# A three-helix minibinder on an Ancylostoma L-fucosyltransferase

The starting design is a 66-residue minibinder that lays three helices against an L-fucosyltransferase from Ancylostoma. All structures and outcomes described here are model predictions, plausible but untested by experiment.

Target sequence: MHHTKNKIMDFDLYRTHSNLMCIHIRKTDFDERNISTDMISTVEAANTIALQTGLSQFMIFGDDQEFMENMAQAIIENGNWDKDVVFVSKFEEYIDLYISSKLCKAFLISAVTSTFGWWLAFFAPGQDAIYYMPDTRPHADKRPSEELFLKTWRRYDG

Starting design: NPEAERLKKILAKKMKLLMYLLRNGGPEEEIEKVANQARELMRQIVELIDEETEKDIVKHLKEVSQ

Predicted starting complex, target first:
Amino acid sequence: MHHTKNKIMDFDLYRTHSNLMCIHIRKTDFDERNISTDMISTVEAANTIALQTGLSQFMIFGDDQEFMENMAQAIIENGNWDKDVVFVSKFEEYIDLYISSKLCKAFLISAVTSTFGWWLAFFAPGQDAIYYMPDTRPHADKRPSEELFLKTWRRYDG
Amino acid sequence: NPEAERLKKILAKKMKLLMYLLRNGGPEEEIEKVANQARELMRQIVELIDEETEKDIVKHLKEVSQ
């Protein structure tokens, strides 16, 4: 709402990345705790949400570069996209927050126990298209209560 | 940028407070107040990102599309 001072740079950025379906993944230490992102269901969810919201570009944030690159390829194949519309972030966390706050028109939280994924979604301008994937797997970690997700955020059921 | 770094420190405290309120069932009015404060701080920080940093972000986004 208060961004008119950066119009010239914002025009270029918005023109090239104006339709982002954003996804956050968590893999590394979450794998051994059985709370990590599931590739197949997340790719299907991302493509479904993008189609439902009229979005045609994707941005993947997360902690495992190889997993994110594999997800990007899976999104391309599952949705029959051109490879130049799926982006994988290599940025530090504060830059990821900036990217989300400027560009994310929808957001998918794929690992609900990740606090950082929650914050990326919190700052996204596409607050009417925030989705989280519930985790029903047996694991030792406490899954977050539904009260942690904001009232406008949507449970993705597949 | 020293002002952006100052705001980031304040934002981090608001983010911790917001999560505490949500996890402990804090008053809805306080949750909304802190959420609005956090989003406003982020907006201010984003306006302070300099032109060179923004160019680097755009460059990296284009590179990852190969």

Binder helices 1 and 2 cover an aromatic patch formed by the target's W118, W119, F122 and F123. Helix 1 contributes M15, L18, M19 and L22, and helix 2 contributes A35, A38, R39 and M42. Helix 3 reaches along the target's I95, Y98 and F91 toward H17, M59 and F87. Each variant is built on the best design so far and compared with it, and its substitutions are kept only where stated.

## Helices 1 and 2 on the aromatic patch

The first variant, M19->S, leaves predicted binding about the same. The binder's methionine rests on the target's W118 and W119, whereas serine only grazes W119. This suggests that the packing at position 19 is dispensable here.

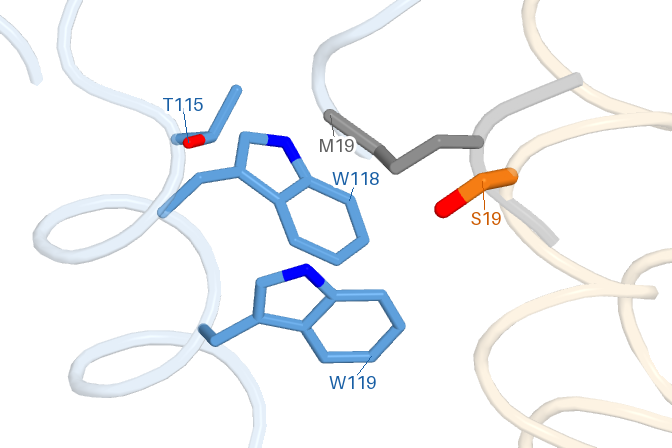
M19->S beside the target's T115, W118 and W119, with the old side chain gray, the new one orange and target residues blue. Dashes in these pictures mark polar contacts in a single prediction; the text follows the consensus of the predictions, so the two can differ.

M42->V is expected to reduce affinity. Methionine spans the target's L97 and F123, but the shorter, branched valine touches only F123. Some helix 3 contacts also disappear. Position 42 probably needs enough reach to cover both hydrophobic partners.

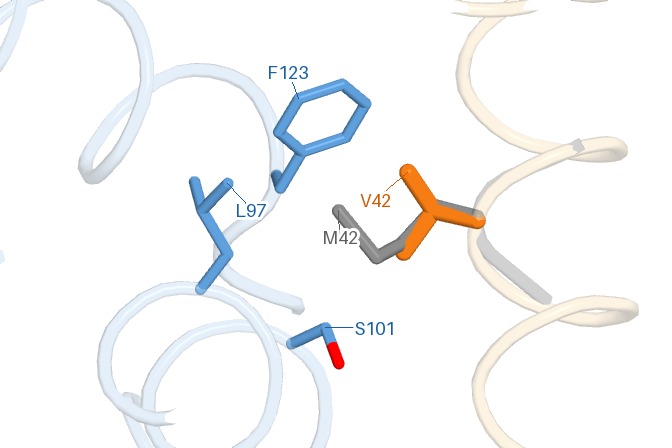
M42->V with the target's L97, S101 and F123.

Combining A38->E with R39->M gives a poorer predicted binder. Glutamate leaves alanine's partner, the target's F122, and brings a charge against W119 and F123. Methionine keeps arginine's packing on the target's F122 and F123 but cannot make its hydrogen bonds to Q127 and the F122 backbone. Either change could be responsible.

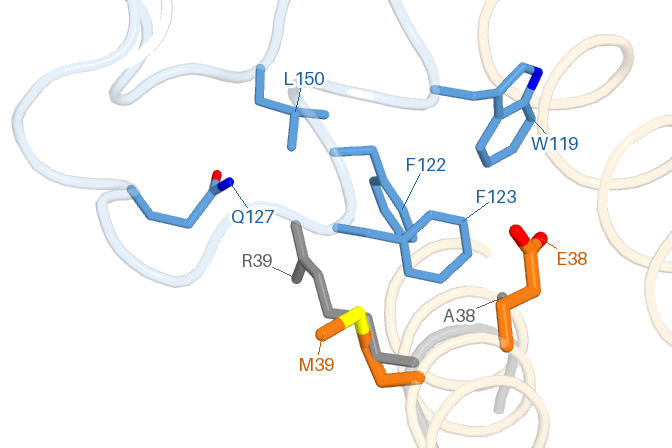
A38->E and R39->M near the target's W119, F122, F123 and Q127.

With M15->I and A35->T, predicted binding is much weaker. Isoleucine still touches the target's W119 and adds F122, and threonine stays on F122, but the binder's L18 and M19 both lose W119. Both new residues branch at the beta carbon, which suits helices poorly and may disturb the close fit, though their effects cannot be separated.

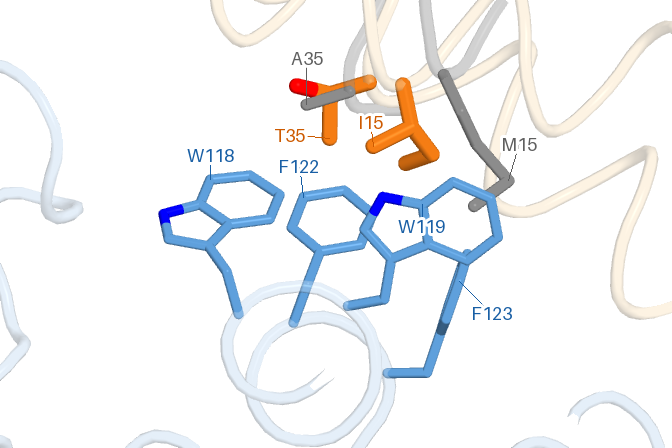
M15->I and A35->T against the target's W118, W119, F122 and F123.

For L22->A, the predicted effect is negative. Leucine covers the target's W118 and L148, while alanine merely brushes E147 and L148. The binder's R39 also loses its hydrogen bond to the target's Q127. A methyl group appears too small to cover this edge of the patch.

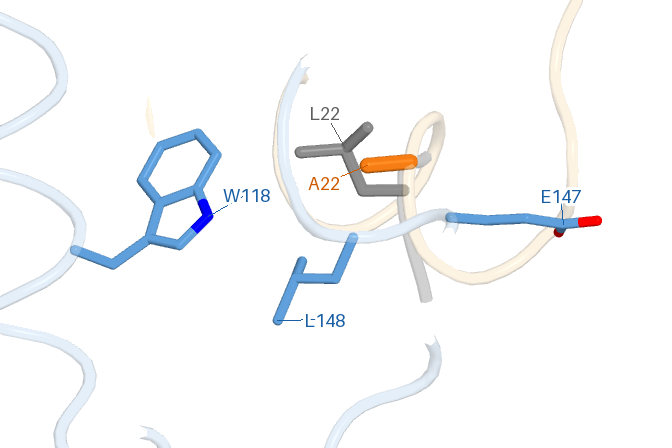
L22->A with the target's W118, E147 and L148.

The pair R23->E and R39->Y is predicted to weaken binding greatly. The binder cannot be placed with confidence, so there are no new contacts to interpret. The binder's R23 only skims the target's T115 and L148, while R39 both packs and donates hydrogen bonds. That makes position 39 the likelier cause, without proving it.

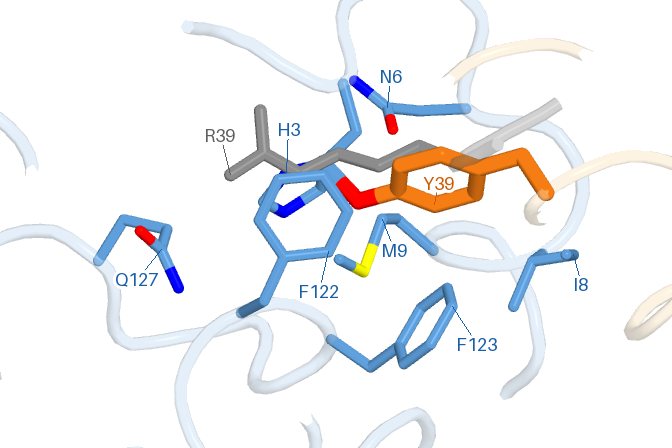
R39->Y with target residues including F122, F123 and Q127.

L11->T together with L22->I has little effect on expected affinity. Threonine gives up a marginal contact with the target's F123, and isoleucine retains leucine's partners, W118 and L148. Taken with the alanine result, this suggests that position 22 needs hydrophobic bulk more than one exact shape.

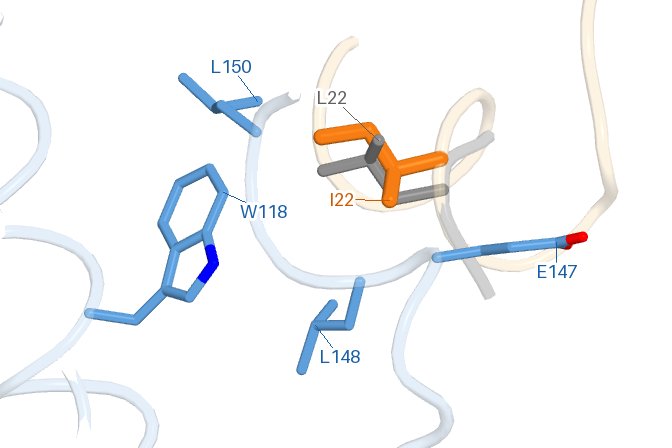
L22->I beside the target's W118, E147, L148 and L150.

A38->V is a poorer predicted binder. Valine touches the target's F123 as well as F122, but the binder shifts, separating its L18 from the target's W118 and its R39 from F123. Both larger residues tried at position 38 occur in less favorable variants, so space there is probably tight.

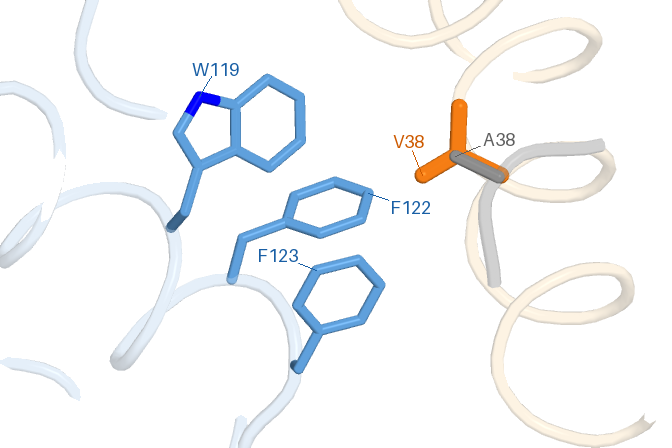
A38->V against the target's W119, F122 and F123.

## Helix 3 and the contacts along helix 2

D56->E with L61->A is expected to enhance affinity, and this variant becomes the best design so far. Aspartate hardly reaches the target's F91, whereas the longer glutamate packs against I95. Alanine gives up leucine's contacts with the target's H17 and M59 and just grazes F11.

The binder also shifts. Its L11 settles on the target's F123, its D50 forms a salt bridge with K102, and its E54 meets Y14, while some packing by binder L18, R39 and M42 is lost. The benefit may come from this repositioning, and neither substitution can be credited alone.

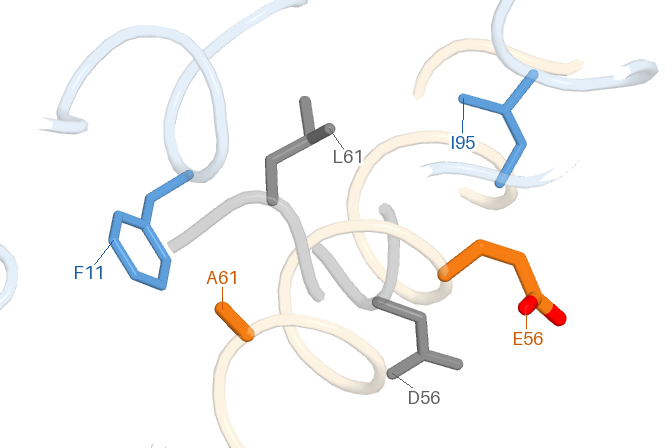
D56->E and L61->A with the target's F11 and I95, the old binder laid onto the new pose.

On this new background, M15->W with I45->V makes predicted binding far weaker, and the model finds no reliable placement. The binder's M15 now sits on the target's W119 and F123, while I45 has no consistent target partner. Tryptophan may be too bulky for the patch, but a contribution from valine cannot be excluded.

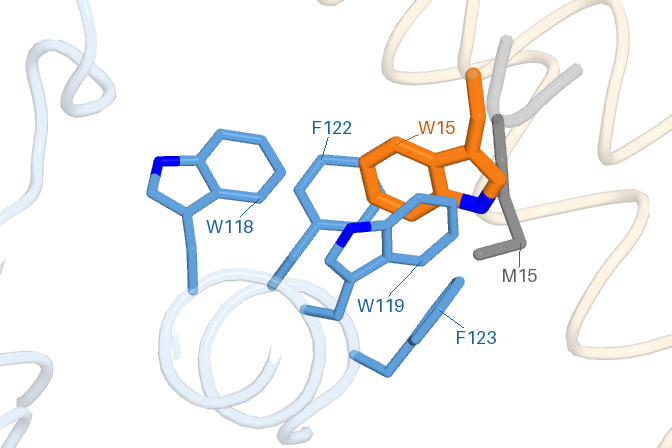
M15->W with the target's W118, W119, F122 and F123.

I45->M is predicted to strengthen binding greatly and is carried forward as the best design so far. Neither isoleucine nor methionine touches the target steadily, so direct contacts do not explain the result.

The pose shifts again. The binder's M42 regains the target's L97, its E47 replaces D50 as the partner of K102, and its E51 hydrogen-bonds to T4. The salt bridge from binder E28 to target K151 is lost, as is binder E54's contact with Y14. Methionine may act indirectly, by changing how the binder's helices fit together.

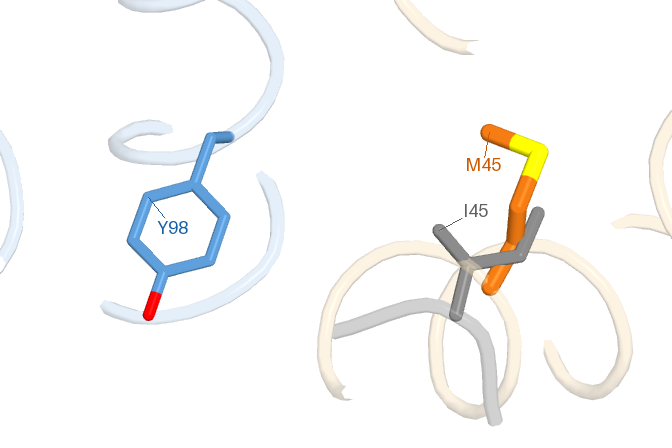
I45->M near the target's Y98.

With E40->S and I49->K, predicted binding is essentially unchanged. Position 40 has no lasting target contact in either form. In the binder's loop, isoleucine lies against the target's K5, and lysine lies against M9 instead. Both positions appear tolerant.

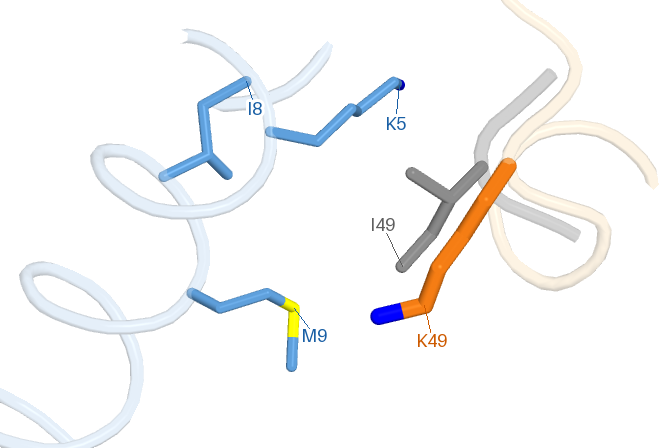
I49->K with the target's K5, I8 and M9.

I31->K plus E54->D has a strongly negative predicted effect. Lysine loses isoleucine's faint contact with the target's L150. Aspartate leaves the target's Y94, where glutamate packs, and forms a salt bridge with R15. As the binder moves, its E47 loses the target's K102 to D50, and its E51 loses hydrogen bonds to T4 and Y94. Whichever substitution drives this, new salt bridges do not ensure a better design.

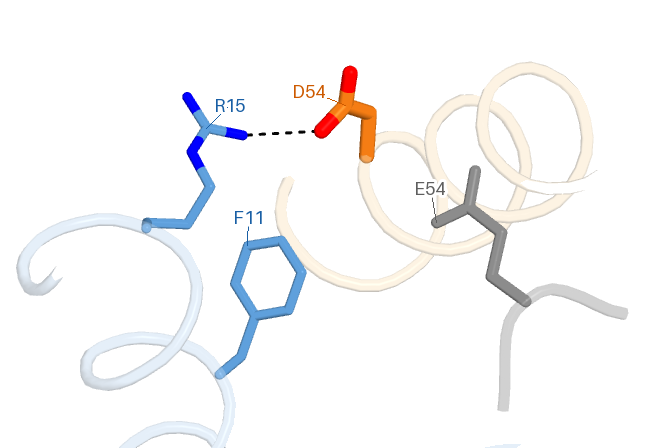
E54->D with the target's F11 and R15, the old binder laid onto the new pose.

## The central patch and the neighboring loop

The variant with M15->I and M42->F is a much poorer predicted binder. Isoleucine keeps the target's W119 but loses F123, while phenylalanine adds S101 to methionine's partners, L97 and F123. The pose changes, and binder L11, L18 and M19 each lose an aromatic contact. M15->I has now appeared in two very unfavorable variants, which casts suspicion on it, although it is never tested alone.

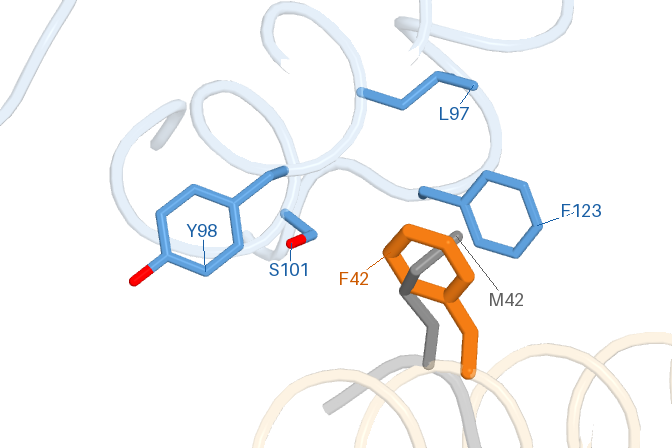
M42->F among the target's L97, Y98, S101 and F123.

I49->N makes no clear difference to expected affinity. Asparagine stays against the target's K5 and adds a hydrogen bond to it. The binder's E54 also pairs with K5, while its E51 loses the bond to the target's T4. These exposed polar interactions compete with water, which may explain why exchanging them matters little.

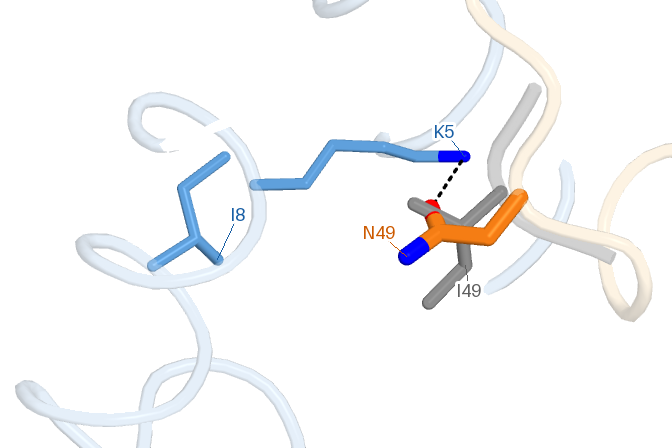
I49->N beside the target's K5 and I8.

L18->F is expected to reduce affinity sharply. Leucine fits against the target's W119 and F122, whereas phenylalanine contacts W118 and W119 in a shifted pose. The binder's L11 and M15 both lose the target's F123, and a few contacts gained elsewhere do not compensate. The rigid ring probably displaces helix 1, even though its surroundings are aromatic.

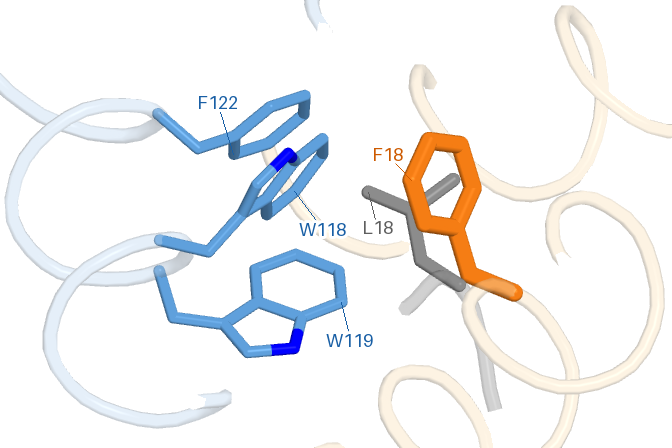
L18->F with the target's W118, W119 and F122, the old binder laid onto the new pose.

For R39->V, predicted binding is far weaker. Valine still touches the target's F122 but cannot replace arginine's hydrogen bonds to Q127 and the F122 backbone. The binder moves, and its E47 loses the salt bridge to the target's K102. This single substitution supports what the methionine and tyrosine variants suggest: the site favors arginine's long chain and hydrogen-bonding tip.

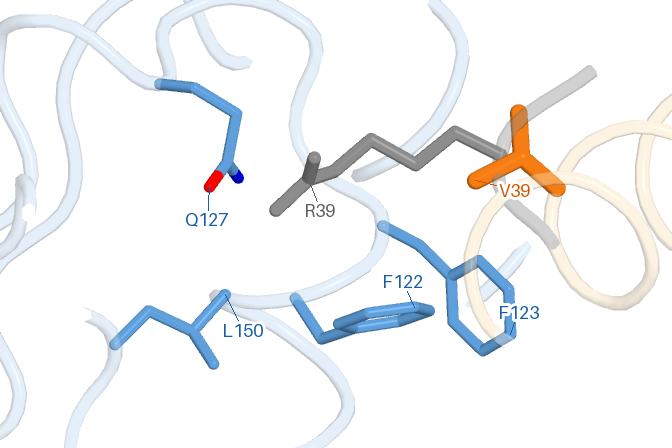
R39->V near the target's F122, F123, Q127 and L150.

## The tyrosine surface under helix 3

I31->M with E54->M is neutral for predicted binding. Position 31 loses its light touch on the target's L150. Methionine 54 keeps the target's Y94 and adds L97 and Y98, and the binder's V46 reaches K102, yet the extra packing brings no evident benefit. Compared with the aspartate variant, this hints that length matters more than charge at position 54, though position 31 changes in both.

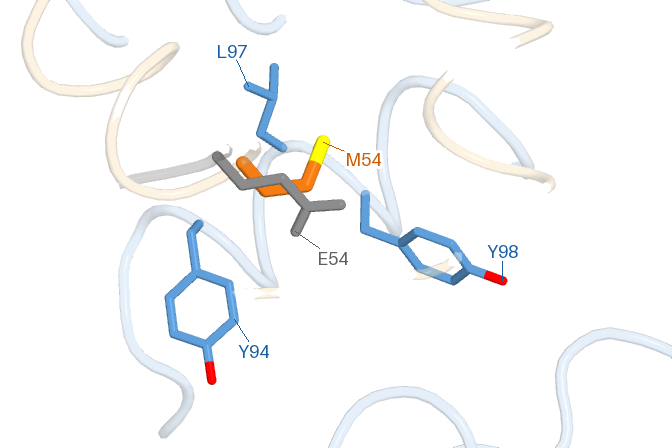
E54->M against the target's Y94, L97 and Y98.

## What the target favors

The best design overall carries I45->M, D56->E and L61->A. It is a far better predicted binder than the start, with a confidently modelled interface.

Final design: NPEAERLKKILAKKMKLLMYLLRNGGPEEEIEKVANQARELMRQMVELIDEETEKEIVKHAKEVSQ

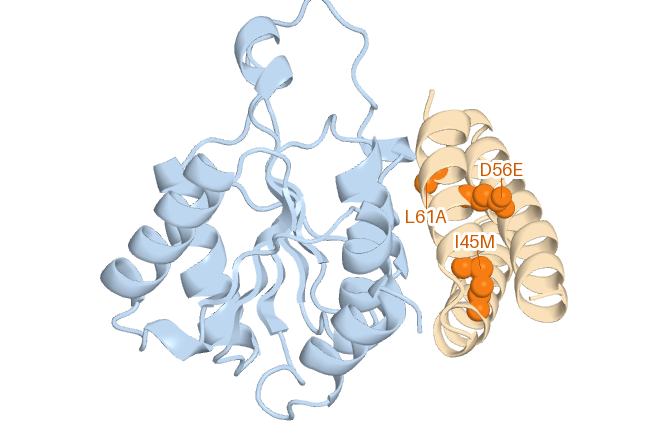
The final complex, with the target pale blue, the binder pale orange and side chains that differ from the start as orange spheres.

Helix 3 ends up on a different surface from the one it starts on. Binder E51, E54, K55 and V58 gather around the target's Y94, K62 pairs with E93, and A61, V64 and S65 meet W119.

The predictions favor covering the target's W118, W119, F122 and F123 with closely fitted nonpolar side chains. On the binder, this means leucine at 18, leucine or isoleucine at 22, alanine at 38, and methionine at 42 to reach the target's L97. Methionine at 15 and alanine at 35 are also worth keeping, on the less direct evidence of paired substitutions. Arginine at 39 is the best-supported polar anchor, bonding to the target's Q127 and F122 backbone.

Beyond the patch, the predictions favor methionine at 45, the pairing of E56 with A61, and a long side chain at 54 that reaches the target's Y94. Binder positions 19, 40 and 49 appear more permissive. The changes to avoid are adding bulk at 18 or 38, trimming 22 or 42, and removing arginine at 39. Against this target, an added contact counts for little if it unsettles the rest of the fit.